The surface this nanobody covered was one face of a sheet of strands, with its adjoining loops, on a sensor histidine kinase from Bradyrhizobium. Nothing was measured in a lab: both the structures and the effect of each change were computed.

Target: MLTREMGHRVKNSLASVVAMLRIQAFGTHSTDAKRALEEAGSRVAAIAQVHDHLSQASQIGLIDVDVFLNDFCSRLQRVAGTNVLRCDADPIRLSADHAVPLGLLINELVSNAMKHAYPGRSGPIDISARDIDGCLHLSVSDQGVGLPDGFDIDQPRASLGFRMIKGMVQQLRGHLTVGSNKPTGTRVLFELPLLPSADGVAPAVALVTADRRALEVAR

Starting nanobody: QVQLVESGGGLVQAGGSLRLSCAASGIDISDYDLGWYRQAPGKERELVAGIKSYNGSTYYADSVKGRFTISRDNAKNTVYLQMNSLKPEDTAVYYCAAEGFSRDNKYYWGQGTQVTVSS

Backbone model:
Amino acid sequence: MLTREMGHRVKNSLASVVAMLRIQAFGTHSTDAKRALEEAGSRVAAIAQVHDHLSQASQIGLIDVDVFLNDFCSRLQRVAGTNVLRCDADPIRLSADHAVPLGLLINELVSNAMKHAYPGRSGPIDISARDIDGCLHLSVSDQGVGLPDGFDIDQPRASLGFRMIKGMVQQLRGHLTVGSNKPTGTRVLFELPLLPSADGVAPAVALVTADRRALEVAR
Amino acid sequence: QVQLVESGGGLVQAGGSLRLSCAASGIDISDYDLGWYRQAPGKERELVAGIKSYNGSTYYADSVKGRFTISRDNAKNTVYLQMNSLKPEDTAVYYCAAEGFSRDNKYYWGQGTQVTVSS
Repeated sequence: MLTREMGHRVKNSLASVVAMLRIQAFGTHSTDAKRALEEAGSRVAAIAQVHDHLSQASQIGLIDVDVFLNDFCSRLQRVAGTNVLRCDADPIRLSADHAVPLGLLINELVSNAMKHAYPGRSGPIDISARDIDGCLHLSVSDQGVGLPDGFDIDQPRASLGFRMIKGMVQQLRGHLTVGSNKPTGTRVLFELPLLPSADGVAPAVALVTADRRALEVAR
Repeated sequence: QVQLVESGGGLVQAGGSLRLSCAASGIDISDYDLGWYRQAPGKERELVAGIKSYNGSTYYADSVKGRFTISRDNAKNTVYLQMNSLKPEDTAVYYCAAEGFSRDNKYYWGQGTQVTVSS
């Protein structure tokens, strides 16, 4: 009761913040400043959407990943331009404590695909959530240009989006794998145990190059 | 422990068809990217067809597109390759593969099955 009413009030306040950021971005002349304001607005909108979902949840303390992801994709599709978002999720329940960091993680991963996958054009972005052996497998994949040569997920970066991805993976106690999609593109997999990790240590992020590894194993 | 066992290879005349099967044990194939590869004498092993674990979508090498079809039956833990309109250049040993896109990054290969297409 109180948690649901607080969720509605938080959502409304955050919607006002999103509106203010949009007005500021409209009036801003610097391309870099306008982009930063739009990114901030997207992140606040993601948090507002999480709280809206929590206020409407049928069970206190849980989120329904399939409902959450589909709502999230519908919002992103309305603002994404010509990229086609395709979302598919198993019926998975997660602790509500995971909802905000998961929503922000999805926002950043999809935003990266929209910005980088299809320079000068548009294409499909596939978002899936699977329950595999008691583990959430959240995947964001495109069929675009792929990762640049020499890409290193562990290399320090100044961007707020990259720092947020690493922080959310750590906070969730999950694992992020980044690699090539076949025949072309980028594939990002976030893995989260649906039961607490036995060692309690936050896992590392890894890079996977599937095509070359398949040939090496055959020897 | 993990085994991939191919079957269905053999000798066939050009224009004919074969269906390869790959029975898996020790893993659940629905968790893996699945592929068929082939290696002709004196050539490098090449990808023929695959299924992506995250959404079940399929992809094919250009040389077989329209002639070959990859499929899976998760209940039987088996992946298939239907090969139609076979050509002599399809002659090779065909290998089934299960490839992890995960933190474990595991790869499994079968022993291979010979396909020979005569003129």

Residues are numbered sequentially, not by an antibody scheme. At the start, the binder's CDR3 laid Phe101 across the target's Thr177, Gly179, Arg187 and Leu189, while Tyr54 in CDR2 reached the target's Arg130. Binder Asp33 formed a salt bridge with target Arg187, and binder Tyr37, Lys52, Tyr59 and Glu99 gathered around the target's Lys182 loop. All replacements were in the binder, each candidate being built on the running best.

The first candidate combined Ser53 to Leu in CDR2 with Gly100 to Arg in CDR3, and was predicted to be far better than the start. Position 53 traded a hydrogen bond to the target's Arg187 for hydrophobic contact with Ile132, while Arg100 formed a salt bridge with target Asp133 where glycine had made no lasting contact. Both matches made chemical sense, though their contributions could not be separated. This became the running best.

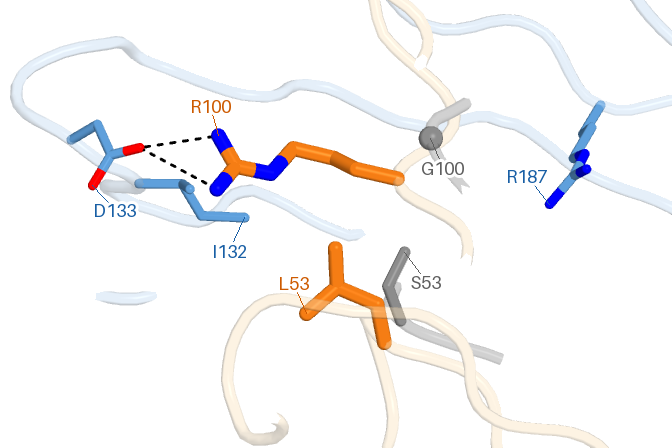
Ser53 to Leu and Gly100 to Arg, with old side chains gray, new ones orange, and target Ile132, Asp133 and Arg187 blue. Only one of the repeated predictions is pictured each time, with dashes for its possible hydrogen bonds; a bond that most other predictions lack is treated as absent in the text.

Versus the running best, Phe101 to Arg gave a much weaker predicted binder. The ring had covered the target's Thr177, Val178, Gly179, Arg187 and Leu189, and with arginine the model found no reliable placement. Putting a positive charge on a largely nonpolar patch beside Arg187 was the likely problem. Phe101 stayed.

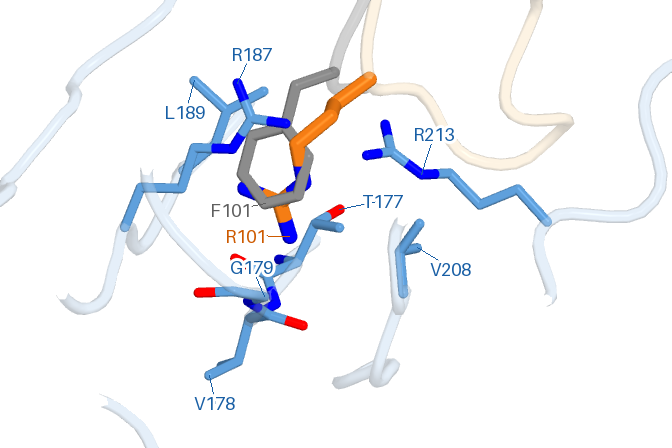
Phe101 to Arg, overlaid on the earlier pose, with target residues including Thr177, Arg187 and Leu189.

Ser57 to Asn, in CDR2, was classed as neutral for predicted affinity. Serine had no persistent partner, and asparagine only grazed the target's Arg86, which suggested a peripheral position. It was not adopted here.

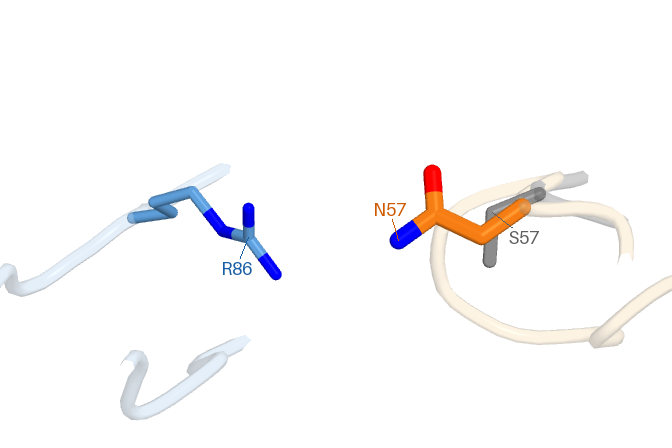
Ser57 to Asn beside target Arg86.

With Asp31 to Asn in CDR1 added to Ser57 to Asn, the modelled complex was likely tighter than with the running best. Asp31 had sat near the target's Asp133, negative against negative, whereas neutral Asn31 rested on Ile132 in a shifted pose. Asn57 brushed target Arg86 and Asp126. Since it had done little alone, relief of the repulsion was the likelier cause. Both replacements were carried forward.

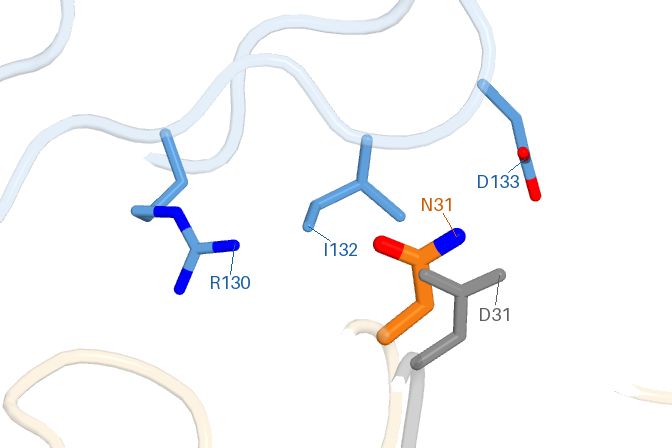
Asp31 to Asn near target Arg130, Ile132 and Asp133.

Tyr59 to Gly in CDR2, together with Lys106 to Gly in CDR3, came out far worse in the prediction and was dropped. Tyr59 had lain against the target's Lys182 and Pro183, support that glycine could not supply, while position 106 had no stable contact either way. The binder also moved, bringing its Lys52 near the like-charged target Arg187. The missing ring was the obvious suspect, although two glycines might also have loosened the loops.

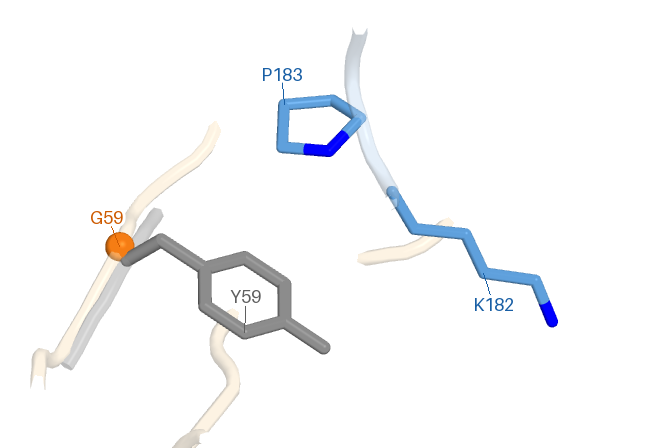
Tyr59 to Gly beside target Lys182 and Pro183.

The Arg103 to Tyr variant, in CDR3, was predicted to bind about as well as the running best. Tyrosine lost the hydrogen bond to the target's His175 but still leaned on it, kept the backbone bond to Glu191, and added contacts with Thr177 and Ala206. The positive charge seemed dispensable, but the running best stood.

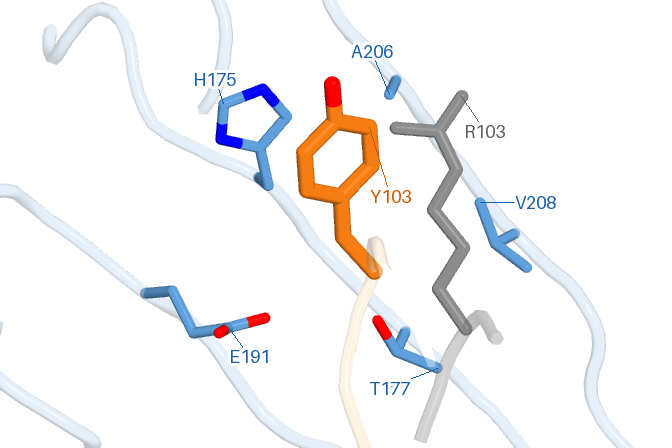
Arg103 to Tyr with target residues including His175, Thr177 and Glu191.

Ser30 to Ala in CDR1, with Tyr108 to His in CDR3, also fell in the neutral class for computed affinity and was not kept. Ala30 picked up a glancing contact with the target's Arg130, and position 108 lost one with Ala218. The pose moved and binder Arg103 lost its hydrogen bond to target His175, so that bond again looked expendable.

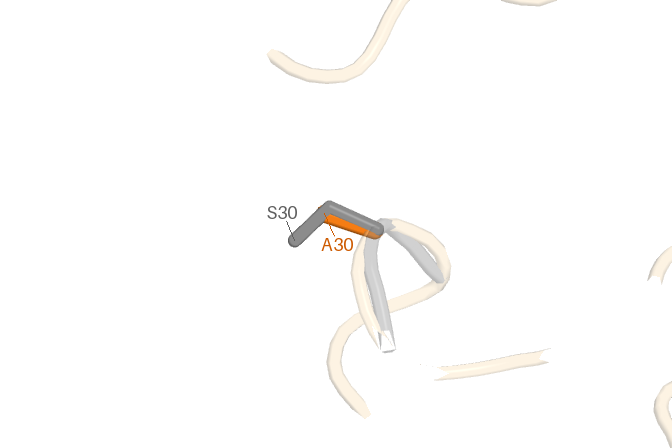
Ser30 to Ala, with the old binder overlaid on the new pose and no target residue close enough to draw.

The complex bearing Leu53 to Val and Phe101 to Arg was predicted to be far looser, and was set aside. Leu53 had contacted the target's Arg130 and Ile132, and Phe101 the patch around Leu189, but the variant had no dependable pose. Arg101 alone had done the same earlier, so little could be learned about valine.

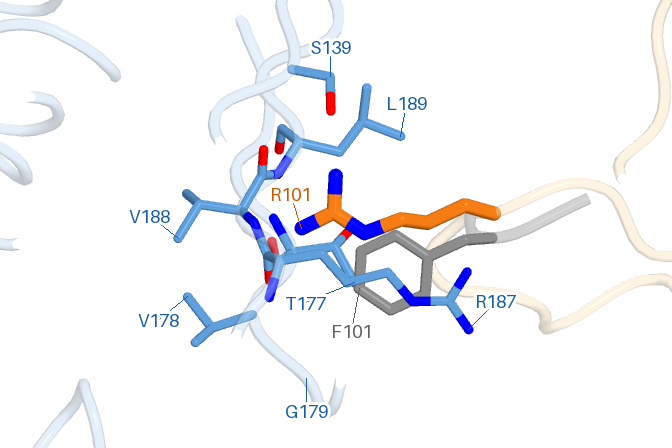
Phe101 to Arg, overlaid on the earlier pose, with target residues including Gly179, Arg187 and Leu189.

Tyr59 to Met with Tyr108 to Lys was computed to be worse than the running best. Methionine still touched the target's Pro183 but no longer Lys182, and Lys108 found no partner. In the altered pose, binder Glu99 lost a salt bridge to target Arg187. A flexible hydrophobic chain seemed only a partial substitute for tyrosine, and neither replacement was kept.

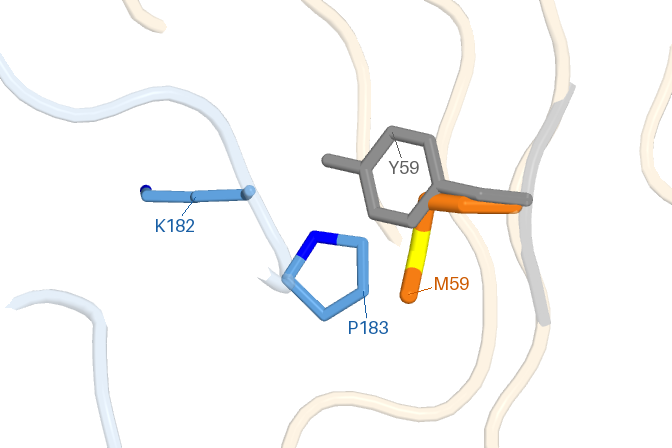
Tyr59 to Met near target Lys182 and Pro183, with the old binder overlaid on the new pose.

Pairing Tyr59 to Glu with Arg100 to Ile gave a far weaker predicted binder, which was discarded. The replacements removed both the ring on the target's Lys182 loop and the charge paired with its Asp133. No trustworthy pose emerged, so the damage could not be assigned to either one.

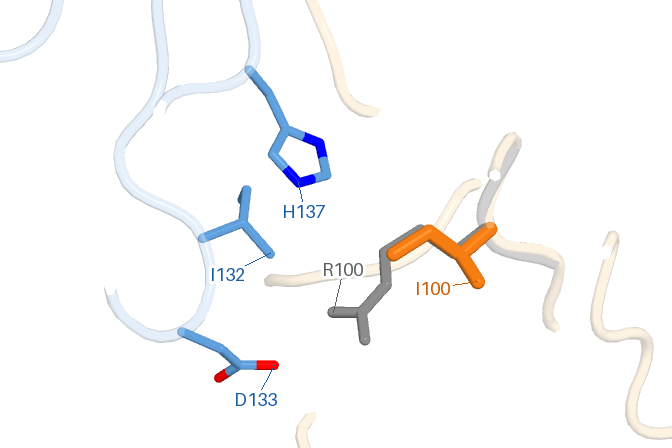
Arg100 to Ile, overlaid on the earlier pose, near target Ile132, Asp133 and His137.

Arg100 to Ile with Tyr107 to Ser, both in CDR3, was classed as reducing predicted affinity. Isoleucine could not form the salt bridge to the target's Asp133 and only skimmed Ile132 and His137, while Ser107 gave up a faint contact with Lys182. The salt bridge was probably the larger loss, though the pose changed too. The running best was retained.

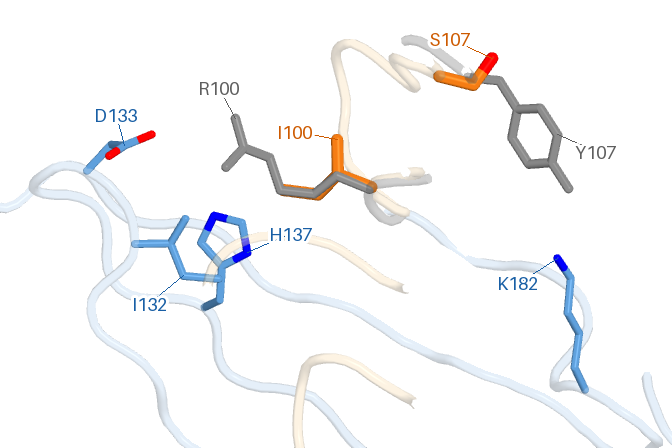
Arg100 to Ile and Tyr107 to Ser with target Ile132, Asp133, His137 and Lys182.

With Lys52 to Tyr and Tyr59 to Gln, both in CDR2, the modelled complex was likely looser. Lys52 had hydrogen bonded to the target's Asn181 and the backbone of Lys182, whereas Tyr52 simply lay against Lys182. Gln59 reached only Pro183, and the framework's Tyr37 lost its bond to target Lys182. The grip on that loop appeared to suffer, and the pair was left behind.

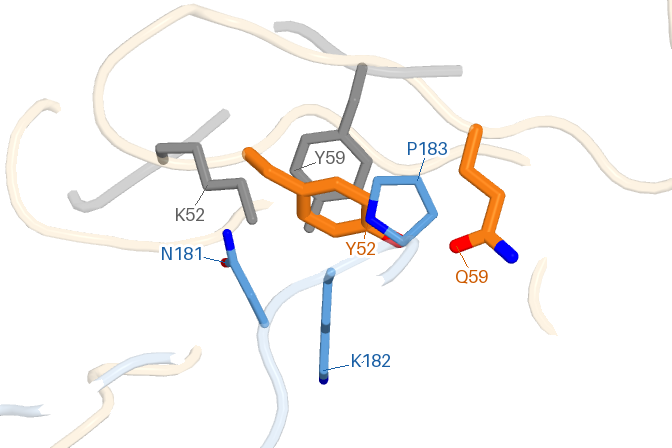
Lys52 to Tyr and Tyr59 to Gln beside target Asn181, Lys182 and Pro183.

Tyr54 to Leu plus Tyr108 to Phe came out worse in the prediction and was not adopted. Tyr54 had hydrogen bonded to the target's His137 and nestled against His137, Ser139 and Leu189. The shorter leucine engaged only Arg130, suggesting that it could not fill the site. Position 108 lost just its slight contact with target Ala218.

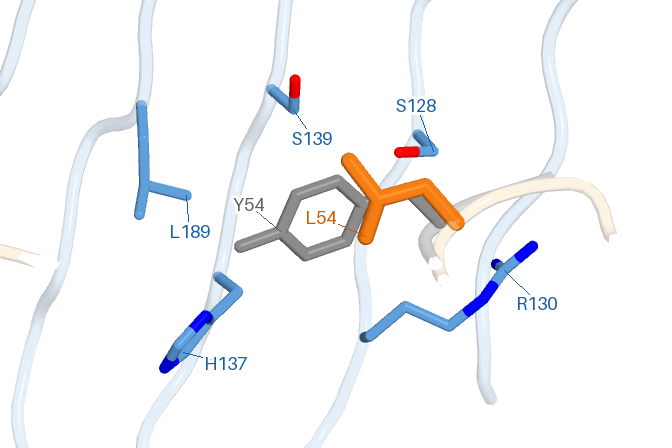
Tyr54 to Leu with target residues including Arg130, His137, Ser139 and Leu189.

Versus the running best, the variant with Tyr54 to Lys and Tyr59 to Phe was predicted to be the weaker binder. Lys54 left the target's His137 site to lie along Arg130 and form a salt bridge with Asp90, while Phe59 touched Pro183 but not Lys182. The new charge pair apparently did not repay those losses, and both tyrosines stayed.

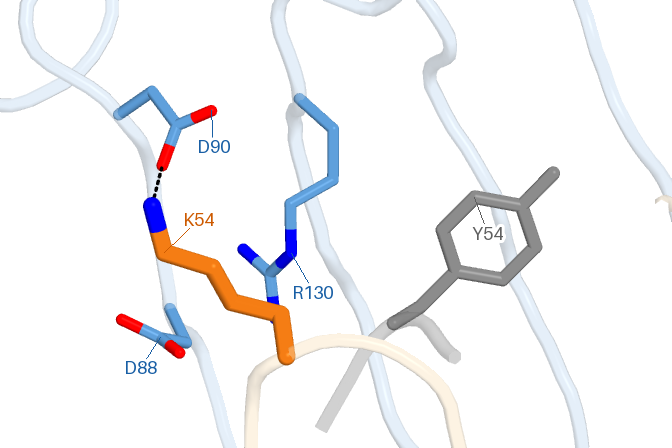
Tyr54 to Lys near target Asp88, Asp90 and Arg130, with the old binder overlaid on the new pose.

Lys52 to Leu with Arg103 to Leu was classed as lowering computed affinity, and went no further. Leu52 exchanged hydrogen bonds to the target's Asn181 and Lys182 for marginal contacts. Leu103 lost the hydrogen bond to target His175 but kept its packing there and the backbone bond to Glu191. Since position 103 had tolerated tyrosine, Leu52 was the likelier culprit.

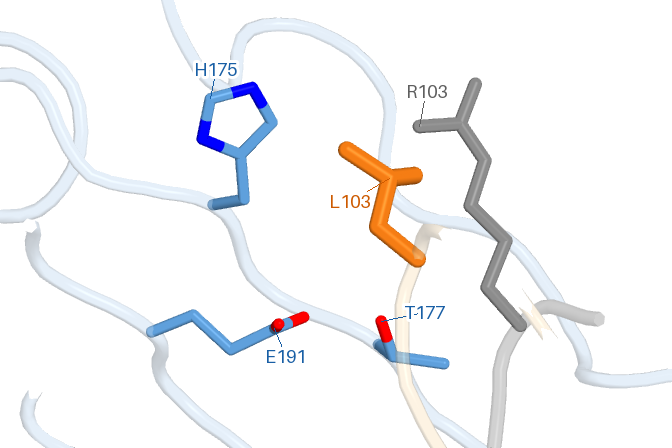
Arg103 to Leu with target His175, Thr177 and Glu191.

The complex carrying Tyr54 to Phe and, in CDR3, Ser102 to Asn was expected to be looser, so the running best stood. Phenylalanine still occupied the site at the target's His137, Ser139 and Leu189, but had no hydroxyl to bond with His137. Asn102 made the same light contacts as serine. That pointed to the hydroxyl, without isolating it.

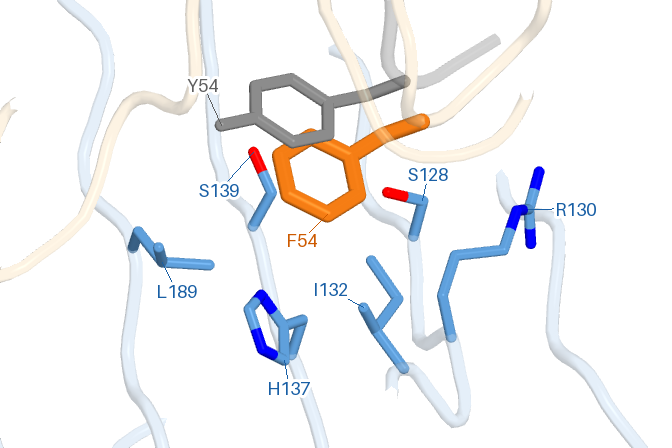
Tyr54 to Phe with target residues including Arg130, His137, Ser139 and Leu189.

Leu53 to Gln with Lys106 to Trp was predicted to be worse and was passed over. Polar glutamine scarcely met the target's Arg130 and Ile132, where leucine had made a backbone bond and hydrophobic contact, and Trp106 merely grazed target Arg219. Binder Tyr54 also slid away from target His137, so Leu53 may have helped position its neighbor.

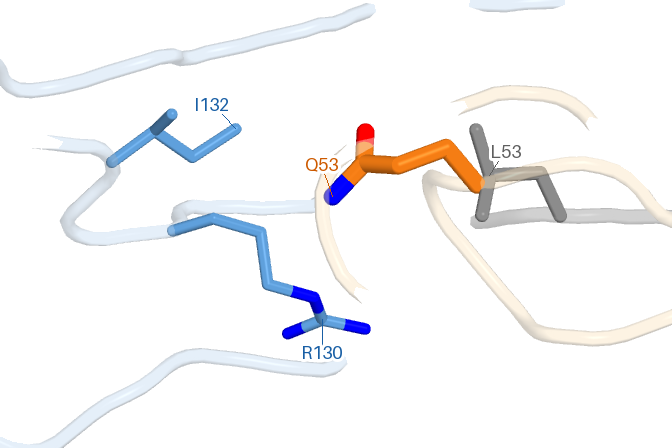
Leu53 to Gln beside target Arg130 and Ile132.

Versus the running best, Lys52 to Asp gave the stronger predicted binder and was kept. Aspartate gave up the hydrogen bonds to the target's Asn181 and Lys182 but formed a salt bridge with Arg187, something neither tyrosine nor leucine could offer. As the pose adjusted, binder Asn55 bonded to target Asp126, while Glu99 lost its bridge to Arg187 and Phe101 lost contact with Arg187 and Leu189. The better charge match presumably outweighed those losses.

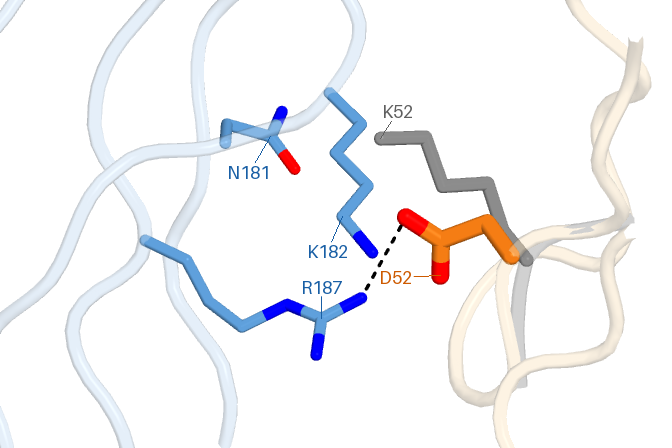
Lys52 to Asp with target Asn181, Lys182 and Arg187.

That candidate was the overall best, carrying Asp31 to Asn, Lys52 to Asp, Ser53 to Leu, Ser57 to Asn and Gly100 to Arg. It was predicted to be far better than the start, with a confidently modelled interface.

Final nanobody: QVQLVESGGGLVQAGGSLRLSCAASGIDISNYDLGWYRQAPGKERELVAGIDLYNGNTYYADSVKGRFTISRDNAKNTVYLQMNSLKPEDTAVYYCAAERFSRDNKYYWGQGTQVTVSS

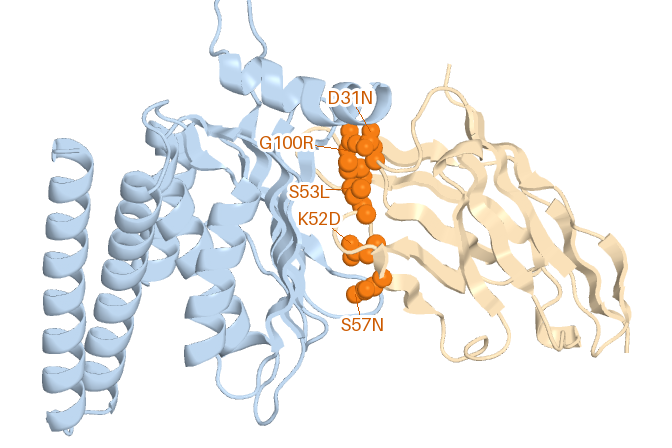
The whole final complex, with the target pale blue, the binder pale orange and side chains that differ from the start as orange spheres.

Overall, the predictions favored matching the target's charges: binder Asp33 and Asp52 against Arg187, Glu99 against Lys182, and Arg100 against Asp133, with a neutral residue at nearby position 31. They also favored leucine at 53 on the target's Ile132, phenylalanine at 101 over Thr177 and Gly179, tyrosine at 54 for packing and a hydrogen bond at His137, and tyrosine at 59 against Lys182 and Pro183. The evidence for Asp52 and Phe101 came from single replacements, while the rest was inferred from paired ones or from contacts alone. Binder positions 30, 57, 103 and 108 appeared to leave some freedom. The predictions argued against arginine at 101, an acid at 31, giving up the positive charge at 100, and exchanging either tyrosine, even for phenylalanine.